# Editing a nanobody against the repressor AseR

A phenylalanine near the end of a helix offers an aromatic ring among the many charged side chains of this site on AseR, an HTH-type transcriptional repressor from Bacillota.

Target sequence: MNRLTNLFKILSDETRLRILVLLFQERCCVCELCGVLNVSQPKISKGLSKLKDLGIVADERKEKFVYYSLKSEDRALLGIIKNIVENIDAYPQLAEDRKNLSDKEKFSSQCCPSY

Starting nanobody: EVQLLESGGGEVQPGGSLRLSCAASGFIFELYSMSWYRQAPGKQREWVSTINQLDLIGYAESVKGRFTISRDNAKNTLYLQMSSLRAEDTAVYYCAARQAGRNLRKLTDEKNYDYWGQGTLVTVKP

In silico complex, binder last:
């Protein structure tokens, strides 16, 4: 039971939840996450650092950018995130995030923006 | 190390059926968009079908209604059920993978795939 309650504690943070929902749908660099979510880079980096320490996300160099992607083998976590994405229209903030994800490339020229 | 191993190719009469399999290893299969491509002799490789990590499915017009893509995440295996086969379906069929991807239109571009199998030959006799 503690493992399951810790999973919900991870998901209860708005920034971490929004990051995980985006990364289920597409790999993203930090600048894309900042732009799509309209969240400061320090807050995104803090959320990513926590998720990376927990083994839930990983970073990978692709061409000139460092991309983040989901790495977790926890099927309960992945199943919850998948279900949220499948019902995303019930969650206005997440639906807006998905809309902005469609044009994420417009944010990649802003890699390393100052907030 | 990532591996994609296609199997199930062979010779078949027109109108016949084949089922292709692609066994995957070295990545978290359920997080990946998976596609079938094919290359006929002397032609460019062409997209056949995609199933992404959200189970959204797309088909090339030339195969709609005849081919069915599916995946078994418990077995890390991608499938292509081919029915009503025609001579023009003769090709080497390739399995391809990339992590995530929601836009099915972008997933038809082979440049978006990170990993490729060696291919399995399908021959539909004239």
């Amino acid at each position: 039971m503690n493992r399951l309650t810790n999973l919900f504690k991870i998901l209860s943070d708005e920034t971490r939840l929004r990051i995980l929902v985006l990364l289920f749908q597409e790999r993203c660099c930090v600048c894309e996450l900042c732009g799509v979510l309209n969240v400061s880079q320090p807050k995104i980096s803090k959320g990513l650092s926590k998720l990376k320490d927990l083994g839930i996300v990983a970073d990978e160099r692709k061409e000139k950018f460092v991309y983040y992607s989901l790495k977790s083998e926890d099927r309960a976590l992945l199943g919850i995130i998948k279900n949220i994405v499948e019902n995303i229209d019930a969650y206005p903030q997440l639906a807006e995030d998905r809309k902005n994800l469609s044009d994420k490339e417009k944010f990649s020229s802003q890699c390393c923006p100052s907030y | 190390e990532v591996q994609l191993l296609e199997s199930g190719g062979g010779e078949v009469q027109p109108g016949g059926s084949l089922r292709l399999s692609c066994a995957a290893s070295g990545f978290i299969f359920e997080l990946y968009s998976m596609s079938w491509y094919r290359q006929a002799p002397g032609k460019q490789r062409e997209w056949v079908s995609t199933i992404n990590q959200l189970d959204l499915i797309g088909y090339a017009e030339s195969v709609k209604g005849r081919f069915t893509i599916s995946r078994d995440n418990a077995k890390n295996t991608l499938y292509l059920q081919m029915s009503s086969l025609r001579a023009e379906d003769t090709a080497v069929y390739y399995c391809a993978a990339r992590q995530a991807g929601r836009n099915l239109r972008k997933l038809t571009d082979e440049k978006n795939y990170d990993y490729w199998g060696q291919g399995t030959l399908v021959t539909v006799k004239p």

Both the structures and the binding changes are computed, not measured. Numbering runs sequentially along each chain, without an antibody scheme. Each step edits the working design, meaning the best so far.

## Step 1: D114Q

The mutant with D to Q at position 114 is predicted to bind less avidly than the starting design, so D stays. This CDR3 aspartate forms salt bridges with target R27 and K62, whereas the glutamine cannot be placed reliably. That basic pair probably favors a negative charge.

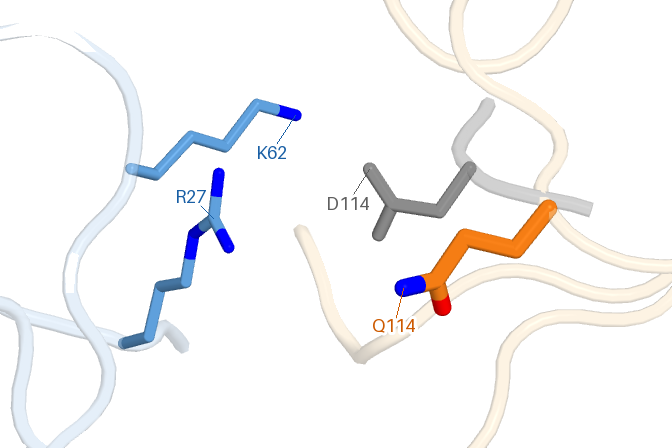
D114Q beside target R27 and K62, with the old side chain gray, the new one orange and target residues blue. The close-ups each come from a single predicted structure, whose polar contacts are dashed; a bond that most other predictions lack is treated as absent in the text.

## Step 2: R102Y

For R to Y at position 102, the predicted result is a gain in binding, and the edit is kept. The CDR3 arginine lies against target R98, positive beside positive. Tyrosine retains the backbone hydrogen bond to target Q25, rests on Q25 and L101, and bonds to the S102 backbone. Less repulsion and better packing plausibly outweigh binder Q53 losing its bond to target Q25.

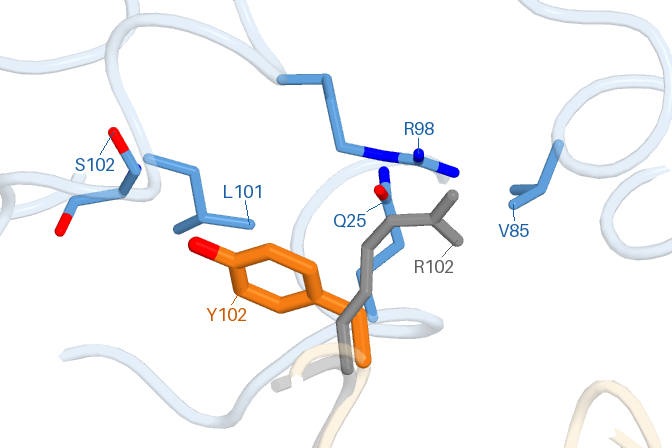
R102Y with target Q25, R98, L101 and S102.

## Step 3: R98T

R to T at binder position 98 is a probable impairment in the model, so R stays. This CDR3 arginine pairs with target E26, despite the nearby positive R27. Threonine only grazes R27, and binder D55 and G101 also lose their bonds to the target. The salt bridge appears worth some repulsion.

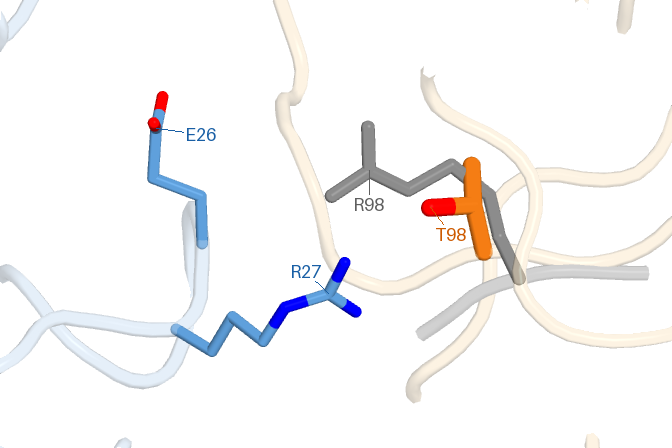
Binder R98T with target E26 and R27.

## Step 4: Q53N

Relative to the working design, Q to N at position 53 strengthens the modelled association and is carried forward. In CDR2, either amide touches target F24 and hydrogen-bonds to its backbone. The shorter one may simply fit more comfortably, and binder E30 now reaches target L78.

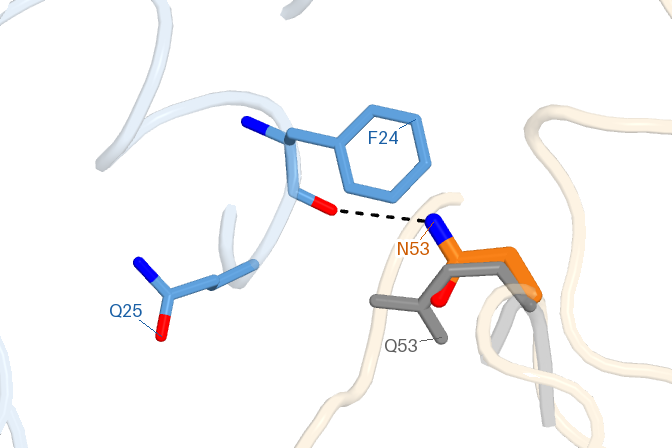
Q53N with target F24 and Q25.

## Step 5: A100G

With A to G at position 100, the nanobody is expected to bind about as well as the working design, which keeps A. The CDR3 alanine sits against target Q25 and E26, while glycine merely brushes them. The methyl group apparently adds little.

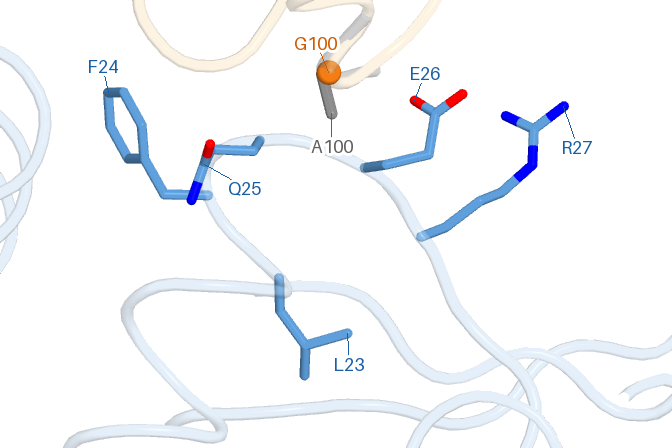
A100G with target F24, Q25 and E26.

## Step 6: E30I and G101Y

For E to I at position 30 with G to Y at position 101, the computed result is a large loss, and neither is kept. In CDR1, isoleucine still touches target L78 but forfeits the salt bridge to R75. In CDR3, tyrosine preserves the backbone bond to target Q25 and leans on E26, while binder L31, N53 and Q99 lose contacts. Either lost charge or crowding could be responsible.

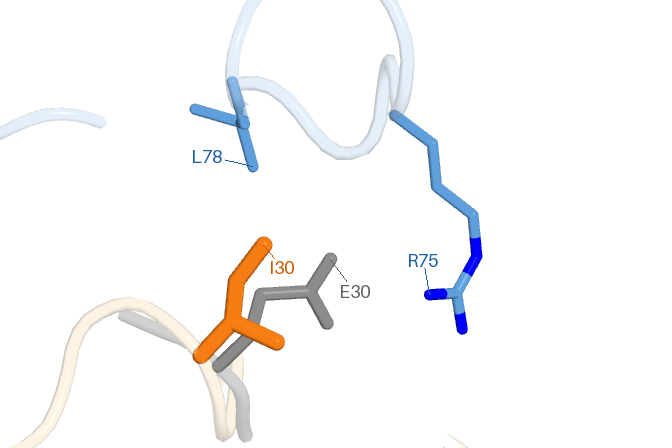
E30I with target R75 and L78.

## Step 7: Y102W and D114E

Y to W at position 102 with D to E at position 114 is a predicted impairment, so both are dropped. Tryptophan adds packing against target R98, while glutamate holds target R27 but loses K62. Acid length may matter, although the ring's effect cannot be separated from it.

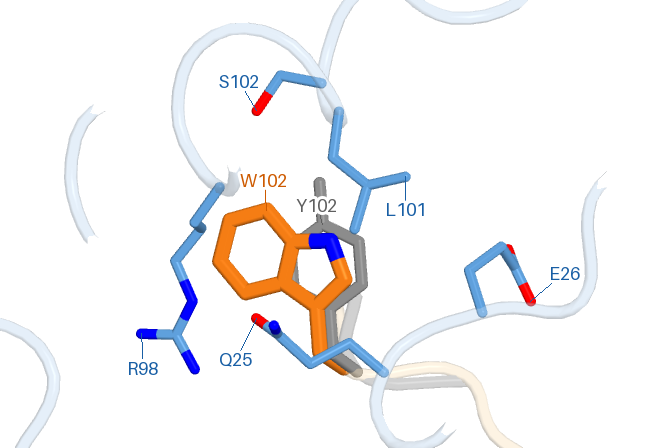
Y102W with target Q25, R98 and L101.

## Step 8: Q99N

Q to N at position 99 strengthens the predicted association and joins the working design. The CDR3 glutamine hydrogen-bonds to target S69 and the L70 backbone, whereas asparagine only skims that strand. The contacts do not explain this gain.

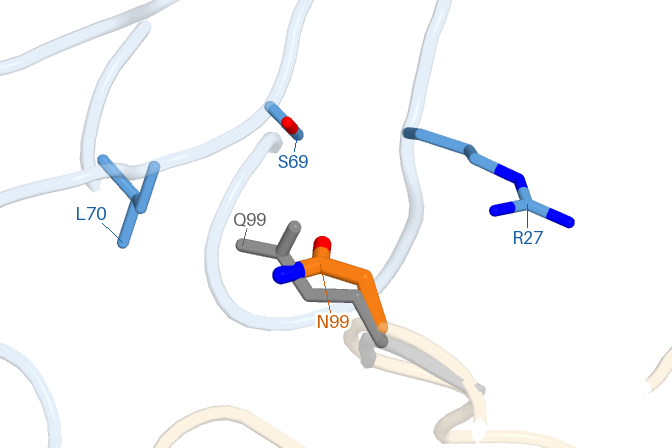
Q99N with target R27, S69 and L70.

## Step 9: N99H and G101Q

The mutant with N to H at position 99 and G to Q at position 101 is expected to bind less avidly than the working design and is set aside. Histidine engages target S69 and the L70 backbone, and glutamine settles against target E26. Binder R98, however, loses its salt bridge to E26, perhaps because a side chain at 101 gets in the way.

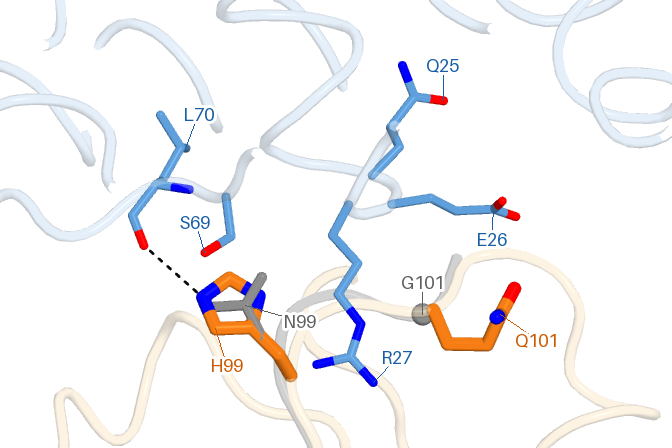
N99H and G101Q with target Q25, E26, S69 and L70.

## Step 10: L54F and N112Q

For L to F at position 54 with N to Q at position 112, predicted binding is on a par with the working design, which stands. In CDR2, phenylalanine extends leucine's contact with target F24 and V85 to Q25 and K82. Either amide at 112, in CDR3, hardly reaches target R27. The broader contact brings no evident net benefit.

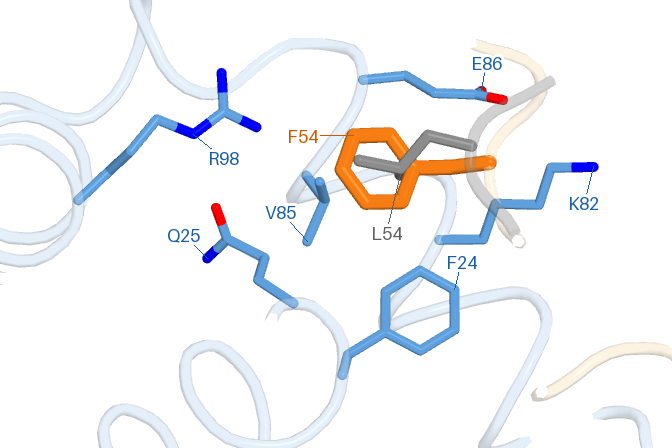
L54F with target F24, Q25, K82 and V85.

## Step 11: I28T and L31I

I to T at position 28 with L to I at position 31 is a predicted improvement, and both CDR1 edits are kept. Threonine trades packing along target K71 to E73 for a hydrogen bond to the S72 backbone, which plausibly suits this polar loop. Position 31 shifts from target F24 to K71 while holding L70 and L78. Binder N99 gains a bond to the target L70 backbone, and binder D114 loses target K62. Neither edit can be credited alone.

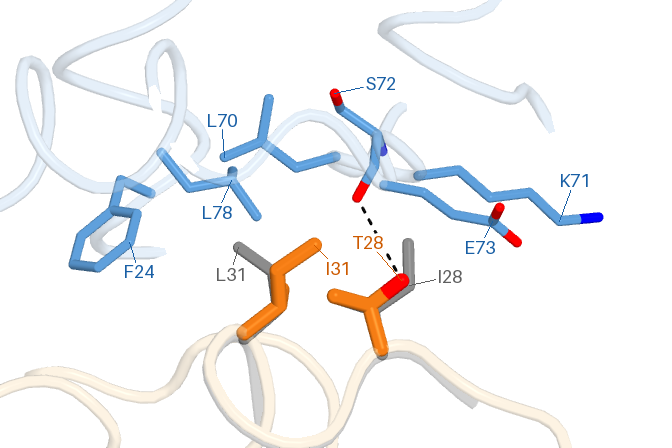
I28T and L31I with target F24, L70, K71, S72 and L78.

## Step 12: E30Q and D114Y

Relative to the working design, E to Q at position 30 with D to Y at position 114 greatly weakens the modelled association, so both are discarded. Position 30 still touches target L78. Tyrosine lies against target R27 and K62, but the R27 salt bridge becomes a hydrogen bond. As in step 1, lost charge is a likely cause.

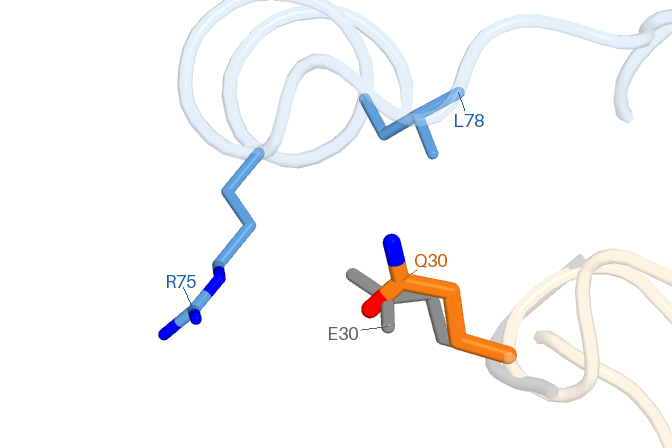
E30Q with target R75 and L78.

## Step 13: A100Q

The mutant with A to Q at position 100 is predicted to bind far less avidly, so A remains. Glutamine reaches beyond alanine's partners to target L23 and F24 and bonds to the L23 backbone, while binder N99 swaps its bond to target L70 for bonds to R27 and S69. Since glycine is tolerated, space here is probably tight.

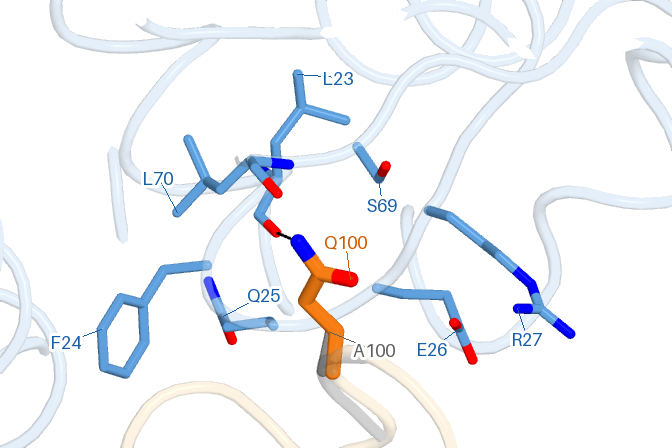
A100Q with target L23, F24, Q25 and E26.

## Step 14: N53V

For N to V at position 53, the computed result is a loss against the working design, and N stays. Valine still touches target F24 but has no polar group to bond to its backbone, suggesting that nonpolar contact alone is insufficient.

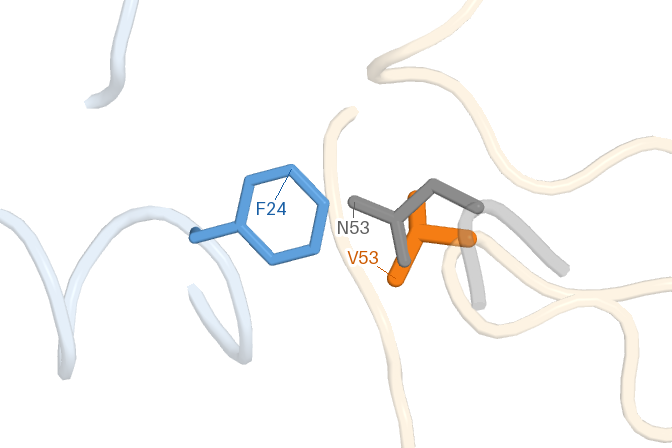
N53V with target F24.

## Step 15: G101R and Y102P

G to R at position 101 with Y to P at position 102 is a severe predicted impairment, and neither is adopted. Arginine gains a salt bridge to target E26. Proline, which has no backbone NH, loses the bond to target Q25 along with tyrosine's contacts to target R98, L101 and S102. Binder K106 also parts from target E105. Proline is the likelier cause, though it is not tested alone.

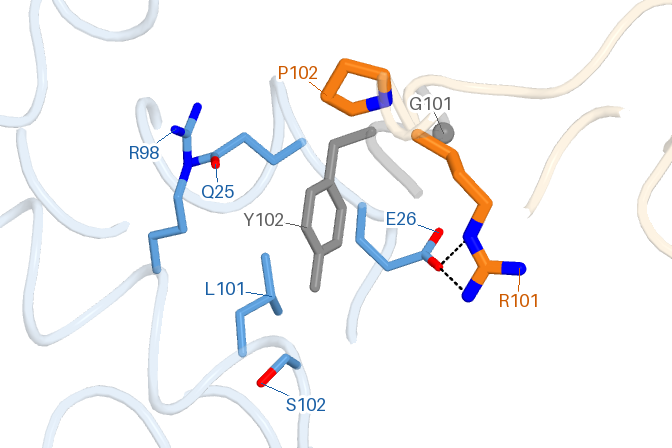
G101R and Y102P with target Q25, E26, R98 and L101.

## Step 16: D55P and D114N

D to P at position 55 with D to N at position 114 sharply weakens the computed association, so both aspartates stay. Proline in CDR2 gives up the salt bridge to target K82, and binder L54 slips off target V85. Asparagine replaces the salt bridge to target R27 with hydrogen bonds to R27 and E60. Both lost charge pairs may contribute.

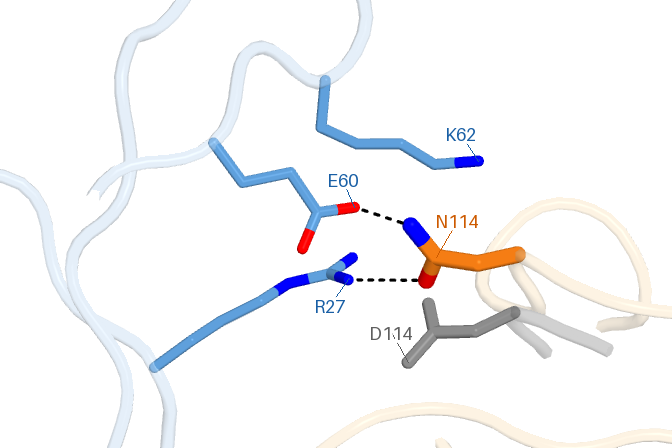
D114N with target R27, E60 and K62.

## Step 17: N53Y

The mutant with N to Y at position 53 is expected to bind far less avidly than the working design and is dropped. Tyrosine keeps the target F24 contacts and adds Q25, but binder L54 loses target V85 and binder D55 loses target K82. The ring probably displaces its CDR2 neighbors.

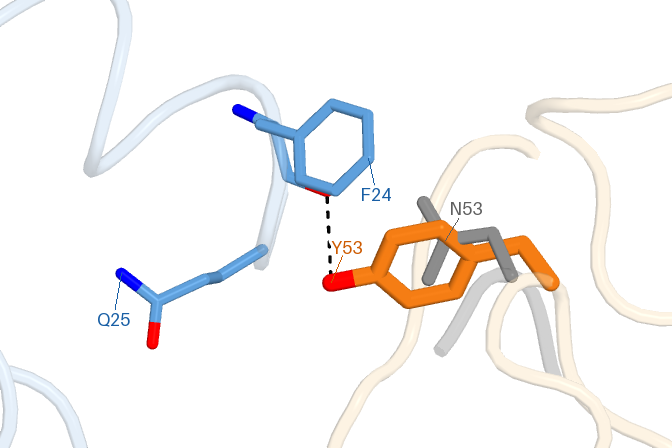
N53Y with target F24 and Q25.

## The resulting design

The best design is the one from step 11, carrying I28T, L31I, Q53N, Q99N and R102Y. It is predicted to bind far better than the start, with a confidently modelled interface.

Final sequence: EVQLLESGGGEVQPGGSLRLSCAASGFTFEIYSMSWYRQAPGKQREWVSTINNLDLIGYAESVKGRFTISRDNAKNTLYLQMSSLRAEDTAVYYCAARNAGYNLRKLTDEKNYDYWGQGTLVTVKP

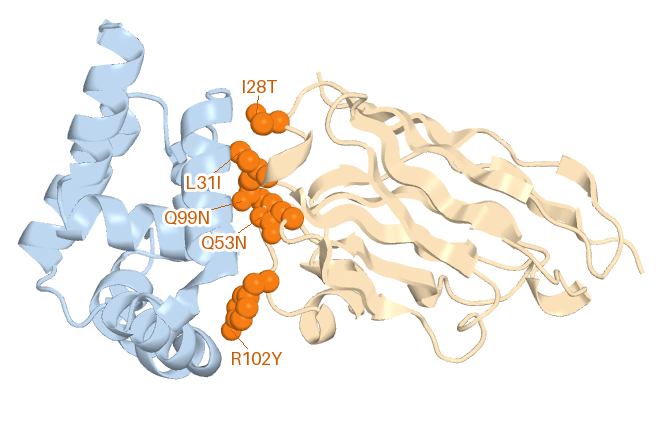
The final complex, with the target pale blue, the binder pale orange and the changed side chains as orange spheres.

## What AseR wants from a binder

The predictions favor a binder that hydrogen-bonds to the target backbone at F24 and Q25. That means a short amide at binder position 53 and a CDR3 stretch with alanine or glycine at 100, glycine at 101 and tyrosine at 102. Around these, aliphatic residues at 31 and 54 cover target L70, L78, F24 and V85, and threonine at 28 meets the S72 backbone.

They also favor matched charges: binder D114 with target R27, binder R98 with target E26 and, on less direct evidence, binder D55 with target K82 and binder K106 with target E105. Asparagine is preferred at 99, for unclear reasons.

The modelled results argue against a neutral residue at 114, bulk at 53 or 100, valine at 53, and arginine or proline at 102. Extra contact is a poor guide here, especially when it costs neighboring residues their own.